A methionine on one helix of the L-amino acid N-acyltransferase YncA, from Lentisphaeria, offers a flexible, oily side chain where this target meets a 70-residue minibinder. Every structure and binding effect described here is computed, and however believable, none has been measured.

Target sequence: MLNTDGIVIRPATEAELPLLEELARRIWPDTYGKILTPGQIDYMIEMMYALPVVQKERAEGVAFELILDGEKPVGFLSYGPYKAEPPTMKLHKLYLDFGYHGRGIGSMALQHAIAAAKRAGCRFLRLNVNKNNAAALRAYQRNGFYQAEAVKVDIGGGYFMDDYVMEVKL

Starting binder: MDLDDLSPEDRAAYKKALEEELAYVQAALDEIPDPDSPAYKTYRRRKRELMRMRFRAIQYEPYGKNGYPQ

Computed backbone of the complex, before any changes:
């Protein structure tokens, strides 16, 4: 039996935005430690989760939400409109402490993002996932996502992202 | 400035300017021996700011086959 008892997903407050970097620094080594070097992990966390970066993205309309077990932050997600025809939502980030995996919480968060995309009038929800993150790929596929394309992006600093773009029709 | 409004040529020029300024700031850091000095800390902070600006500019590449990093 999957168990989401006590799990709440809600918008992060302005004061809570620094928690996103803290969560990423806790979760990313478990997610990416066998895929990316420590140098690339540190680089990407700085580039994506430094407070000025998160504040600017939020001001531009990206939703940042906490996944909570009671009052304890155990993960987060972010999503926002993506310039595309037909209208499309982008799931930018979805991360969950590894002690909380296997309970259906990741799927709960995906369905939460799908519902938000539908309310916004989007016809697709898209995301990028590292091609070597097999657990995440399986989770997205179980939630109806299919691989739309493969991309390799030069992200500066001598680093690359080697991803599948995954998509679900809404 | 909204990076989505830049032409491909203007975006490329912006990214090139950021790389040039990063090289200048790195050269300055390499010449400062004490990492606790106010000068070193100032350049390090500027370097981090420029790196974030570059990363954001990469993420605003034209819509198409490339997705954004997660």
């Amino acid at each position: 039996m999957l168990n989401t008892d006590g799990i709440v997903i809600r918008p992060a407050t302005e004061a809570e935005l620094p928690l996103l970097e803290e969560l990423a620094r806790r979760i990313w080594p478990d997610t990416y430690g066998k895929i990316l070097t420590p140098g690339q992990i540190d680089y990407m966390i700085e580039m994506m989760y430094a407070l000025p970066v998160v504040q600017k993205e939020r001001a531009e309309g990206v939703a940042f939400e906490l996944i909570l077990d009671g009052e304890k932050p155990v993960g987060f997600l972010s999503y926002g409109p993506y310039k595309a025809e037909p209208p499309t939502m982008k799931l930018h980030k979805l991360y969950l402490d590894f002690g909380y995996h296997g309970r259906g919480i990741g799927s709960m968060a995906l369905q939460h993002a799908i519902a938000a995309a539908k309310r916004a009038g989007c016809r697709f929800l898209r995301l990028n996932v590292n091609k070597n993150n097999a657990a995440a790929l399986r989770a997205y596929q179980r939630n109806g996502f299919y691989q739309a394309e493969a991309v390799k992006v030069d992200i500066g600093g001598g680093y690359f992202m080697d991803d599948y773009v995954m998509e679900v029709k809404l | 400035m909204d990076l989505d409004d830049l032409s491909p040529e203007d975006r490329a020029a912006y990214k090139k300017a950021l790389e040039e300024e990063l090289a200048y700031v790195q050269a300055a850091l390499d010449e400062i021996p004490d990492p606790d000095s106010p000068a070193y800390k100032t350049y390090r902070r500027r370097k981090r700011e420029l790196m974030r600006m570059r990363f954001r500019a990469i993420q605003y590449e034209p819509y198409g086959k490339n997705g954004y990093p997660q």

That methionine is target Met47, and it touches Met51, Arg52 and Phe55 of the binder's second helix. Binder Phe55 and Ile58 lie against target Ile155, while binder Arg52 and Arg56 form salt bridges with target Glu46 and Glu60, respectively. Each mutant is made from the best binder so far, the incumbent, and compared with it.

## Mutant 1: position 49

The edit p.Glu49Phe is predicted to impair binding severely. Binder Glu49, on the second helix, has no stable contact with the target, yet with phenylalanine there the binder cannot be placed reliably. The contacts do not explain why.

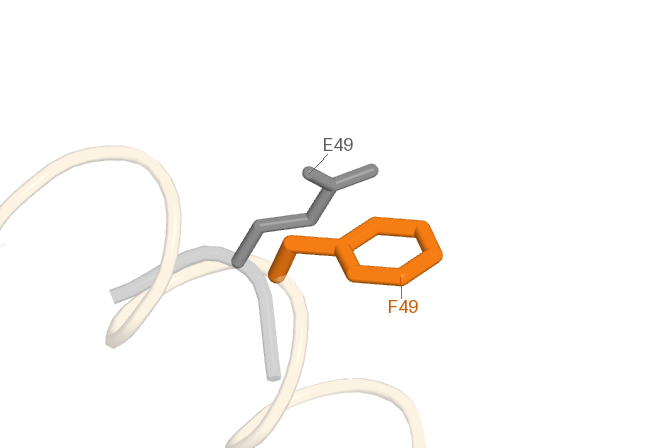
The edit p.Glu49Phe, with the old side chain gray and the new one orange; target residues, blue in close-ups, are too distant to appear. In every panel, a dashed line is a polar contact in that particular model; only those that persist from model to model count as bonds in the text.

## Mutant 2: position 56

With p.Arg56Leu, computed binding goes down sharply. Binder Arg56, on the same helix, sits near the like charge of target Lys56 but pairs with target Glu60. The mutant has no dependable pose, suggesting that the salt bridge, which leucine cannot make, outweighs the repulsion.

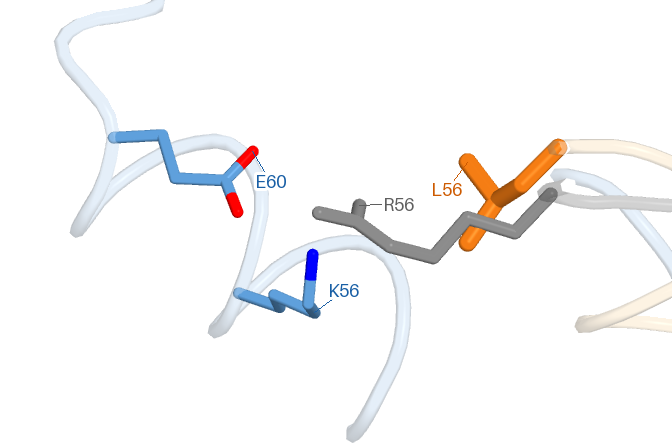
The edit p.Arg56Leu, with target Lys56 and Glu60.

## Mutant 3: positions 45 and 59

Combining p.Arg45Leu and p.Gln59Met gives higher predicted affinity. Both lie on the second helix, where position 45 makes no lasting contact before or after. Binder Met59 reaches target Met161, whereas glutamine had no steady partner. The binder shifts, and its Asp4 leaves target Lys83. The new nonpolar contact may help, but this comparison cannot separate the edits. Both enter the incumbent.

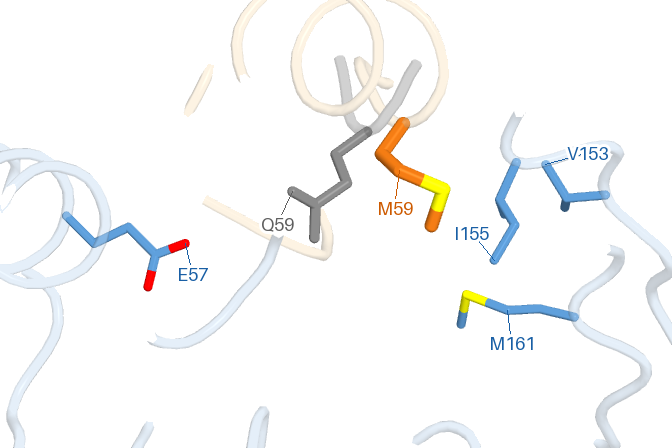
The edit p.Gln59Met, with target Glu57, Val153, Ile155 and Met161.

## Mutant 4: position 68

The edit p.Tyr68His is expected to hurt binding. In the binder's terminal loop, Tyr68 only grazes target Met48 and His92. In a shifted pose, histidine meets target Pro86 and Phe124 and hydrogen-bonds to Glu167. This other patch seems to suit the loop less well, despite the added contacts.

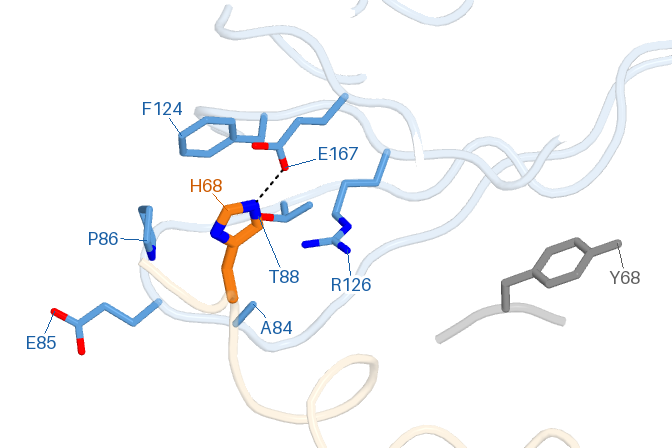
The edit p.Tyr68His near target Pro86, Phe124 and Glu167, with the old binder laid onto the new pose.

## Mutant 5: position 54

Predicted affinity is far lower with p.Arg54Tyr. Binder Arg54, on the second helix, merely brushes target Tyr43, Gly156 and Gly157, and the mutant finds no convincing placement. A rigid ring may fit poorly there, though such light contacts leave the cause uncertain.

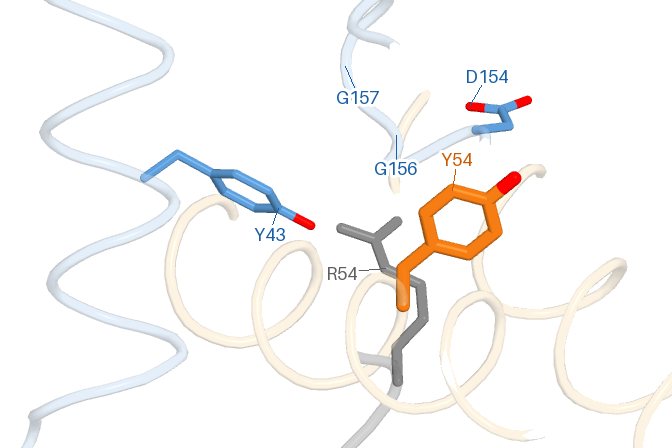
The edit p.Arg54Tyr, with target Tyr43, Asp154, Gly156 and Gly157.

## Mutant 6: position 69

The edit p.Pro69Gly is predicted to improve binding greatly. The loop proline skims target His92, and glycine is only lightly in touch with target Met48, His92 and Lys93. The larger changes lie elsewhere: binder Tyr63 gains target Tyr82, and binder Tyr68 gains target Val153 and Ile155. Meanwhile binder Phe55, Ile58 and Met59 lose target Tyr43, Ile155 and Met161, respectively.

Proline restricts the backbone, while glycine permits unusual turns, so the loop is probably freer to settle against the target. Gly69 joins the incumbent.

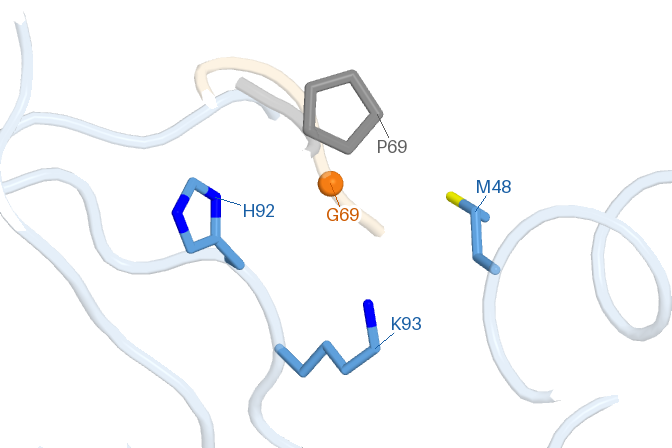
The edit p.Pro69Gly, with target Met48, His92 and Lys93.

## Mutant 7: positions 68 and 70

When p.Tyr68Val accompanies p.Gln70Asp, computed binding goes down steeply. Binder Tyr68 now rests against target Met48, Asn128, Val153 and Ile155 and hydrogen-bonds to Asp163. Binder Gln70 nestles among target Trp28, Met44, Met48 and Met161, with hydrogen bonds to Tyr32 and Asp163.

In the mutant's altered pose, valine lies by target Phe124 and Glu167, and aspartate holds nothing steadily. Losing the ring could be costly, as could bringing a negative charge toward target Asp163, but their shares are unknown.

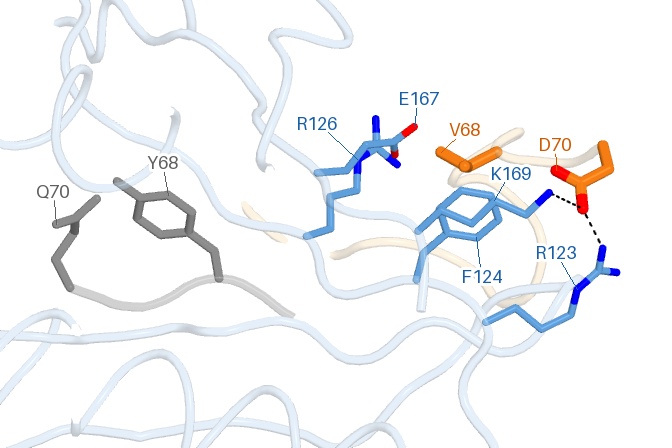
The edits p.Tyr68Val and p.Gln70Asp near target Phe124, Arg126 and Glu167, with the old binder laid onto the new pose.

## Mutant 8: position 66

The edit p.Asn66Gly is expected to hurt binding badly. Asn66, in the binder's loop, hydrogen-bonds to target Glu60 and touches Val62. Glycine makes only backbone hydrogen bonds, to target His92 and Lys93, and binder Tyr63, Lys65 and Tyr68 also lose contacts. The asparagine side chain may hold this stretch in register.

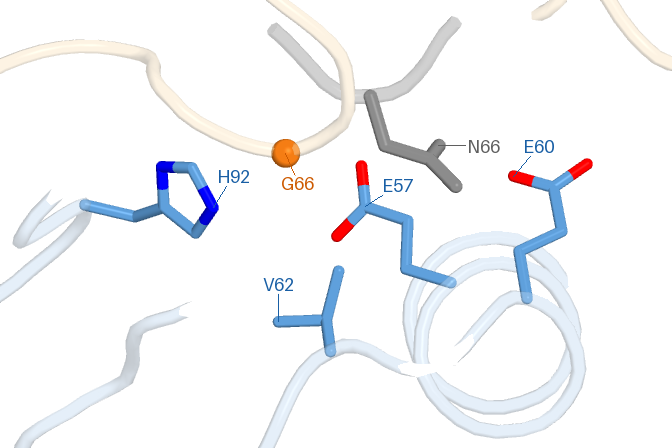
The edit p.Asn66Gly, with target Glu57, Glu60, Val62 and His92.

## Mutant 9: positions 59 and 69

Together, the reversions p.Met59Gln and p.Gly69Pro make predicted affinity much lower. Binder Met59 leans on target Ile155 and binder Gly69 lies lightly by target His92, but the mutant has no trustworthy pose. A stiffer loop would agree with mutant 6. Since only position 59 distinguishes this sequence from mutant 3, methionine probably contributes too.

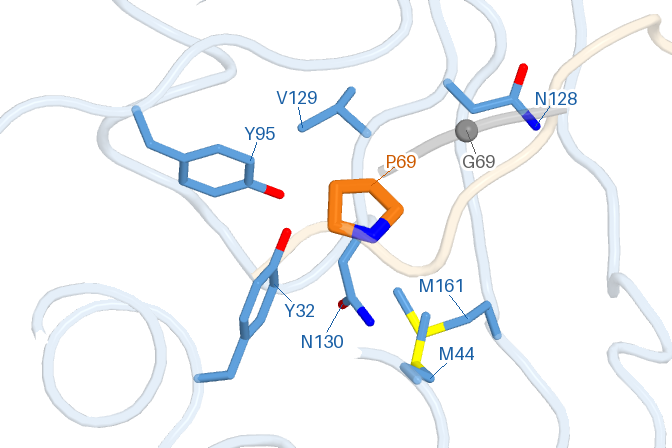
The edit p.Gly69Pro near target Tyr95, Asn128 and Met161, with the mutant laid onto the earlier pose.

## Mutant 10: position 55

Computed binding goes down markedly with p.Phe55Tyr. From the binder's second helix, Phe55 presses against target Met47, Met48 and Ile155. Tyrosine keeps those methionines but trades Ile155 for Met161 as the pose moves, and binder Met59, Tyr63 and Lys65 lose contacts. The added hydroxyl may be hard to accommodate in this oily patch.

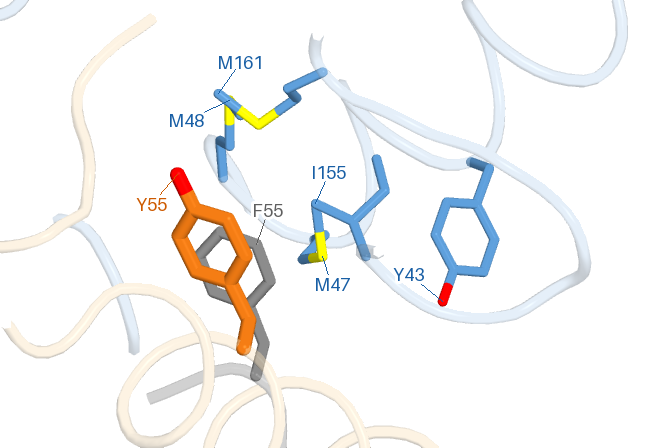
The edit p.Phe55Tyr, with target Met47, Met48, Ile155 and Met161.

## Mutant 11: position 55

The edit p.Phe55Asp is predicted to impair binding drastically. With the ring gone from target Met47, Met48 and Ile155, no reliable complex emerges. Aspartate covers less surface, and burying its charge among nonpolar groups is likely to be expensive.

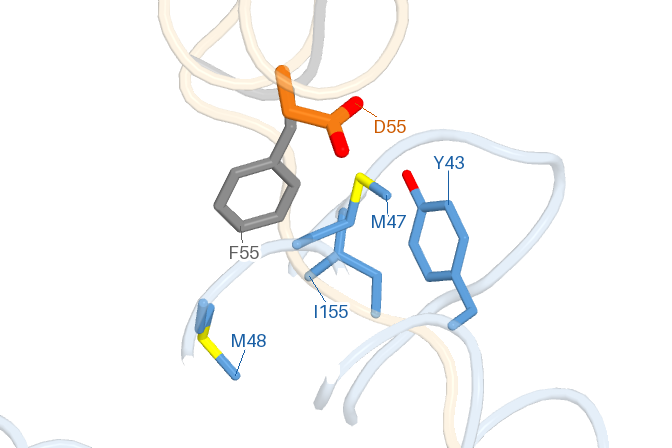
The edit p.Phe55Asp near target Met47, Met48 and Ile155, with the mutant laid onto the earlier pose.

## Mutant 12: position 66

For p.Asn66Arg, predicted affinity is far lower. The binder's asparagine engages target Glu60, Val62 and His92. Arginine instead lies along target Tyr82, Ala84 and Phe124, pairing with Glu167 near the positive Arg126. The pose changes, and binder Tyr63 loses target Tyr82 and Val153. A new salt bridge apparently cannot repay the disturbed loop.

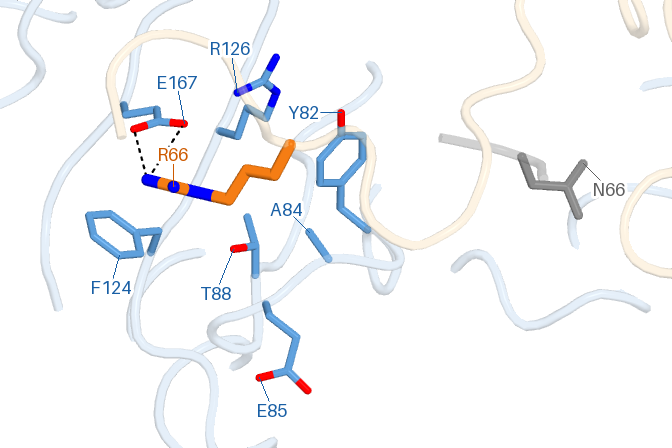
The edit p.Asn66Arg near target Tyr82, Phe124, Arg126 and Glu167, with the old binder laid onto the new pose.

## Mutant 13: position 70

With p.Gln70Gly, computed binding goes down. The binder's last residue keeps backbone hydrogen bonds to target Tyr49 and His92 and adds one to Tyr95. It loses its bonds to target Tyr32 and Asp163 and its fit against Trp28 and the nearby methionines. The surviving backbone bonds may explain why the cost is not larger.

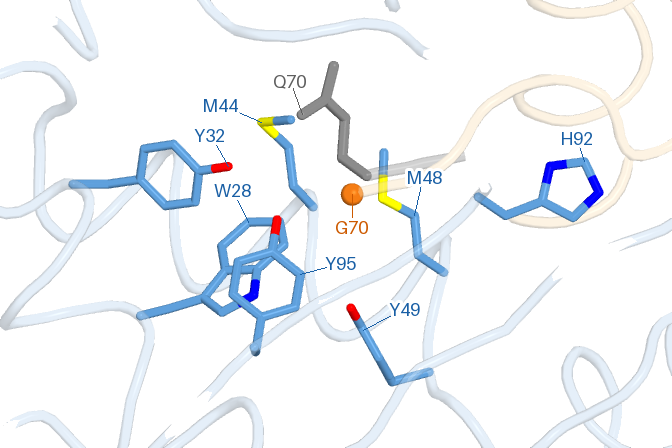
The edit p.Gln70Gly, with target Trp28, Tyr32, Tyr49, His92 and Tyr95.

## Mutant 14: position 52

The edit p.Arg52Tyr is expected to help binding. On the second helix, binder Arg52 pairs with target Glu46 and touches Met47, Ala50 and Val53. Tyrosine lies against target Val53, Lys56 and Glu57 and hydrogen-bonds to Glu57.

As the binder repositions, its Arg44 takes over the salt bridge to target Glu46, albeit near target Arg25, and its Leu45 meets target Pro52. Binder Arg56 moves clear of target Lys56, while binder Met59 leaves target Ile155. The gain may reflect both the ring's fit and this rearrangement. Tyr52 is carried forward.

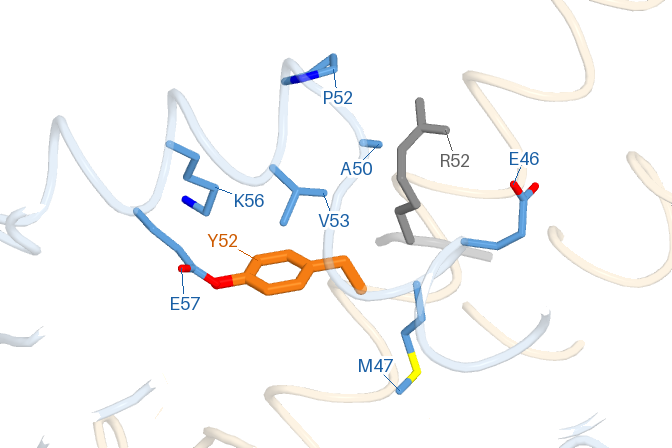
The edit p.Arg52Tyr, with target Glu46, Val53, Lys56 and Glu57.

## Mutant 15: position 55

Predicted affinity is lower with p.Phe55Met. In the new incumbent, Phe55 touches target Met47, Met48, Ile155 and Met161. Methionine retains only Met47 and Ile155, and binder Ile58 and Gln70 also lose contacts. Staying nonpolar seems to limit the damage, but a slender chain probably fills the space less well.

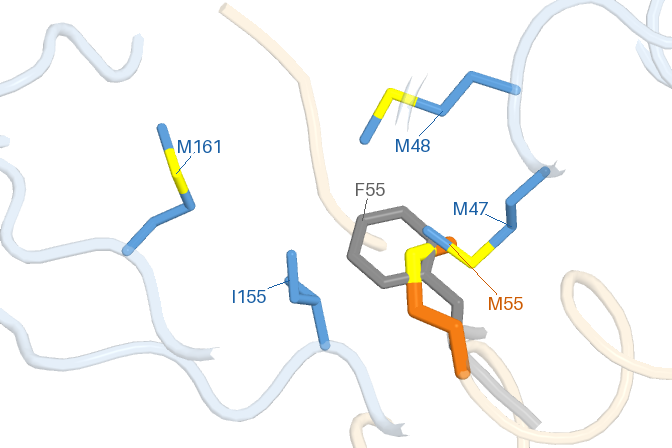
The edit p.Phe55Met, with target Met47, Met48, Ile155 and Met161.

## Mutant 16: position 52

The edit p.Tyr52Ile is predicted to impair binding heavily. Isoleucine touches target Met47 and Val53, giving up tyrosine's contacts with Lys56 and Glu57. The pose shifts, binder Arg44 and Leu45 lose their partners, and binder Arg56 again approaches target Lys56. Tyrosine's reach and hydroxyl appear to matter more than simple greasiness.

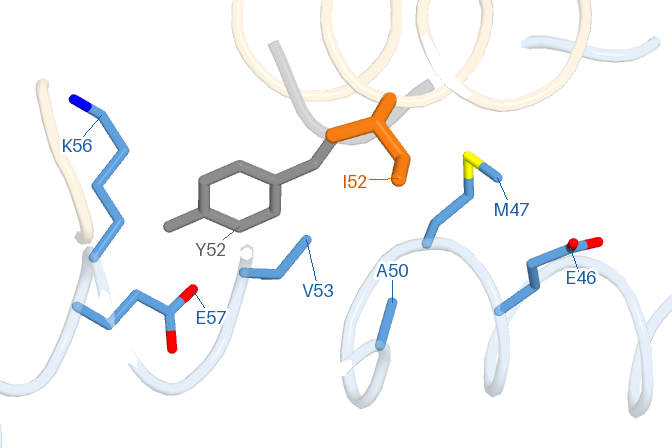
The edit p.Tyr52Ile, with target Met47, Val53, Lys56 and Glu57.

## Mutant 17: position 55

Tried in the incumbent carrying Tyr52, p.Phe55Asp sends computed binding far down. The binder again lacks a credible placement once a charge replaces the ring facing target Met47, Met48, Ile155 and Met161. The new contacts elsewhere apparently cannot compensate.

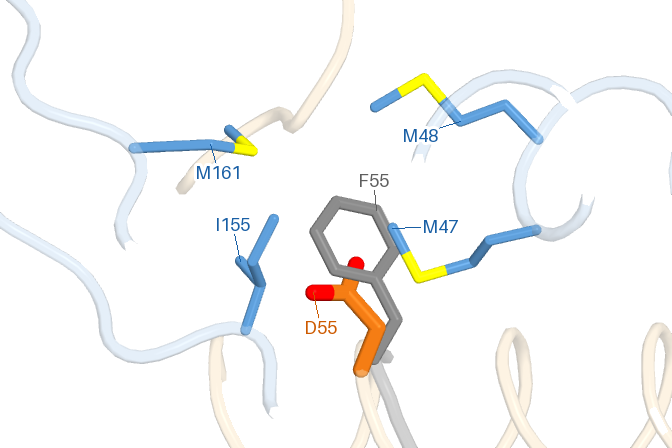
The edit p.Phe55Asp, with target Met47, Met48, Ile155 and Met161.

## The resulting design

The best design is mutant 14, carrying p.Arg45Leu, p.Arg52Tyr, p.Gln59Met and p.Pro69Gly. Its predicted affinity is far higher than the starting binder's, and its interface is modelled with confidence.

Final binder: MDLDDLSPEDRAAYKKALEEELAYVQAALDEIPDPDSPAYKTYRLRKRELMYMRFRAIMYEPYGKNGYGQ

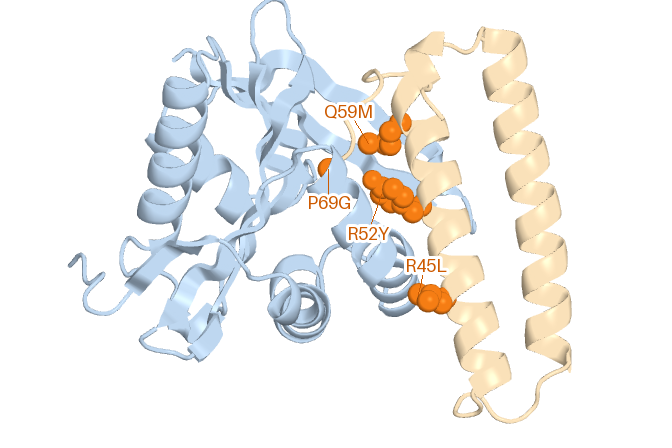
The final complex, with the target pale blue, the binder pale orange and side chains that differ from the start as orange spheres.

On the binder's second helix, the predictions favor phenylalanine at 55 against target Met47, Met48, Ile155 and Met161, flanked by nonpolar binder residues at 51, 58 and 59. They favor tyrosine at 52, reaching target Glu57, and arginine at 56, paired with target Glu60. Binder Arg44 and Arg48 add salt bridges to target Glu46, though neither is tested by an edit.

In the binder's terminal loop, the predictions favor a flexible glycine at 69 between an aromatic tyrosine at 68 and a glutamine at 70 that hydrogen-bonds to target Asp163. They also favor keeping binder Glu49, Arg54 and Asn66 over the replacements tried. They argue against a charge, a hydroxyl or a slimmer side chain at 55, aliphatic replacements at 52 or 56, proline at 69, and loop edits that draw the binder toward target Phe124 and Glu167.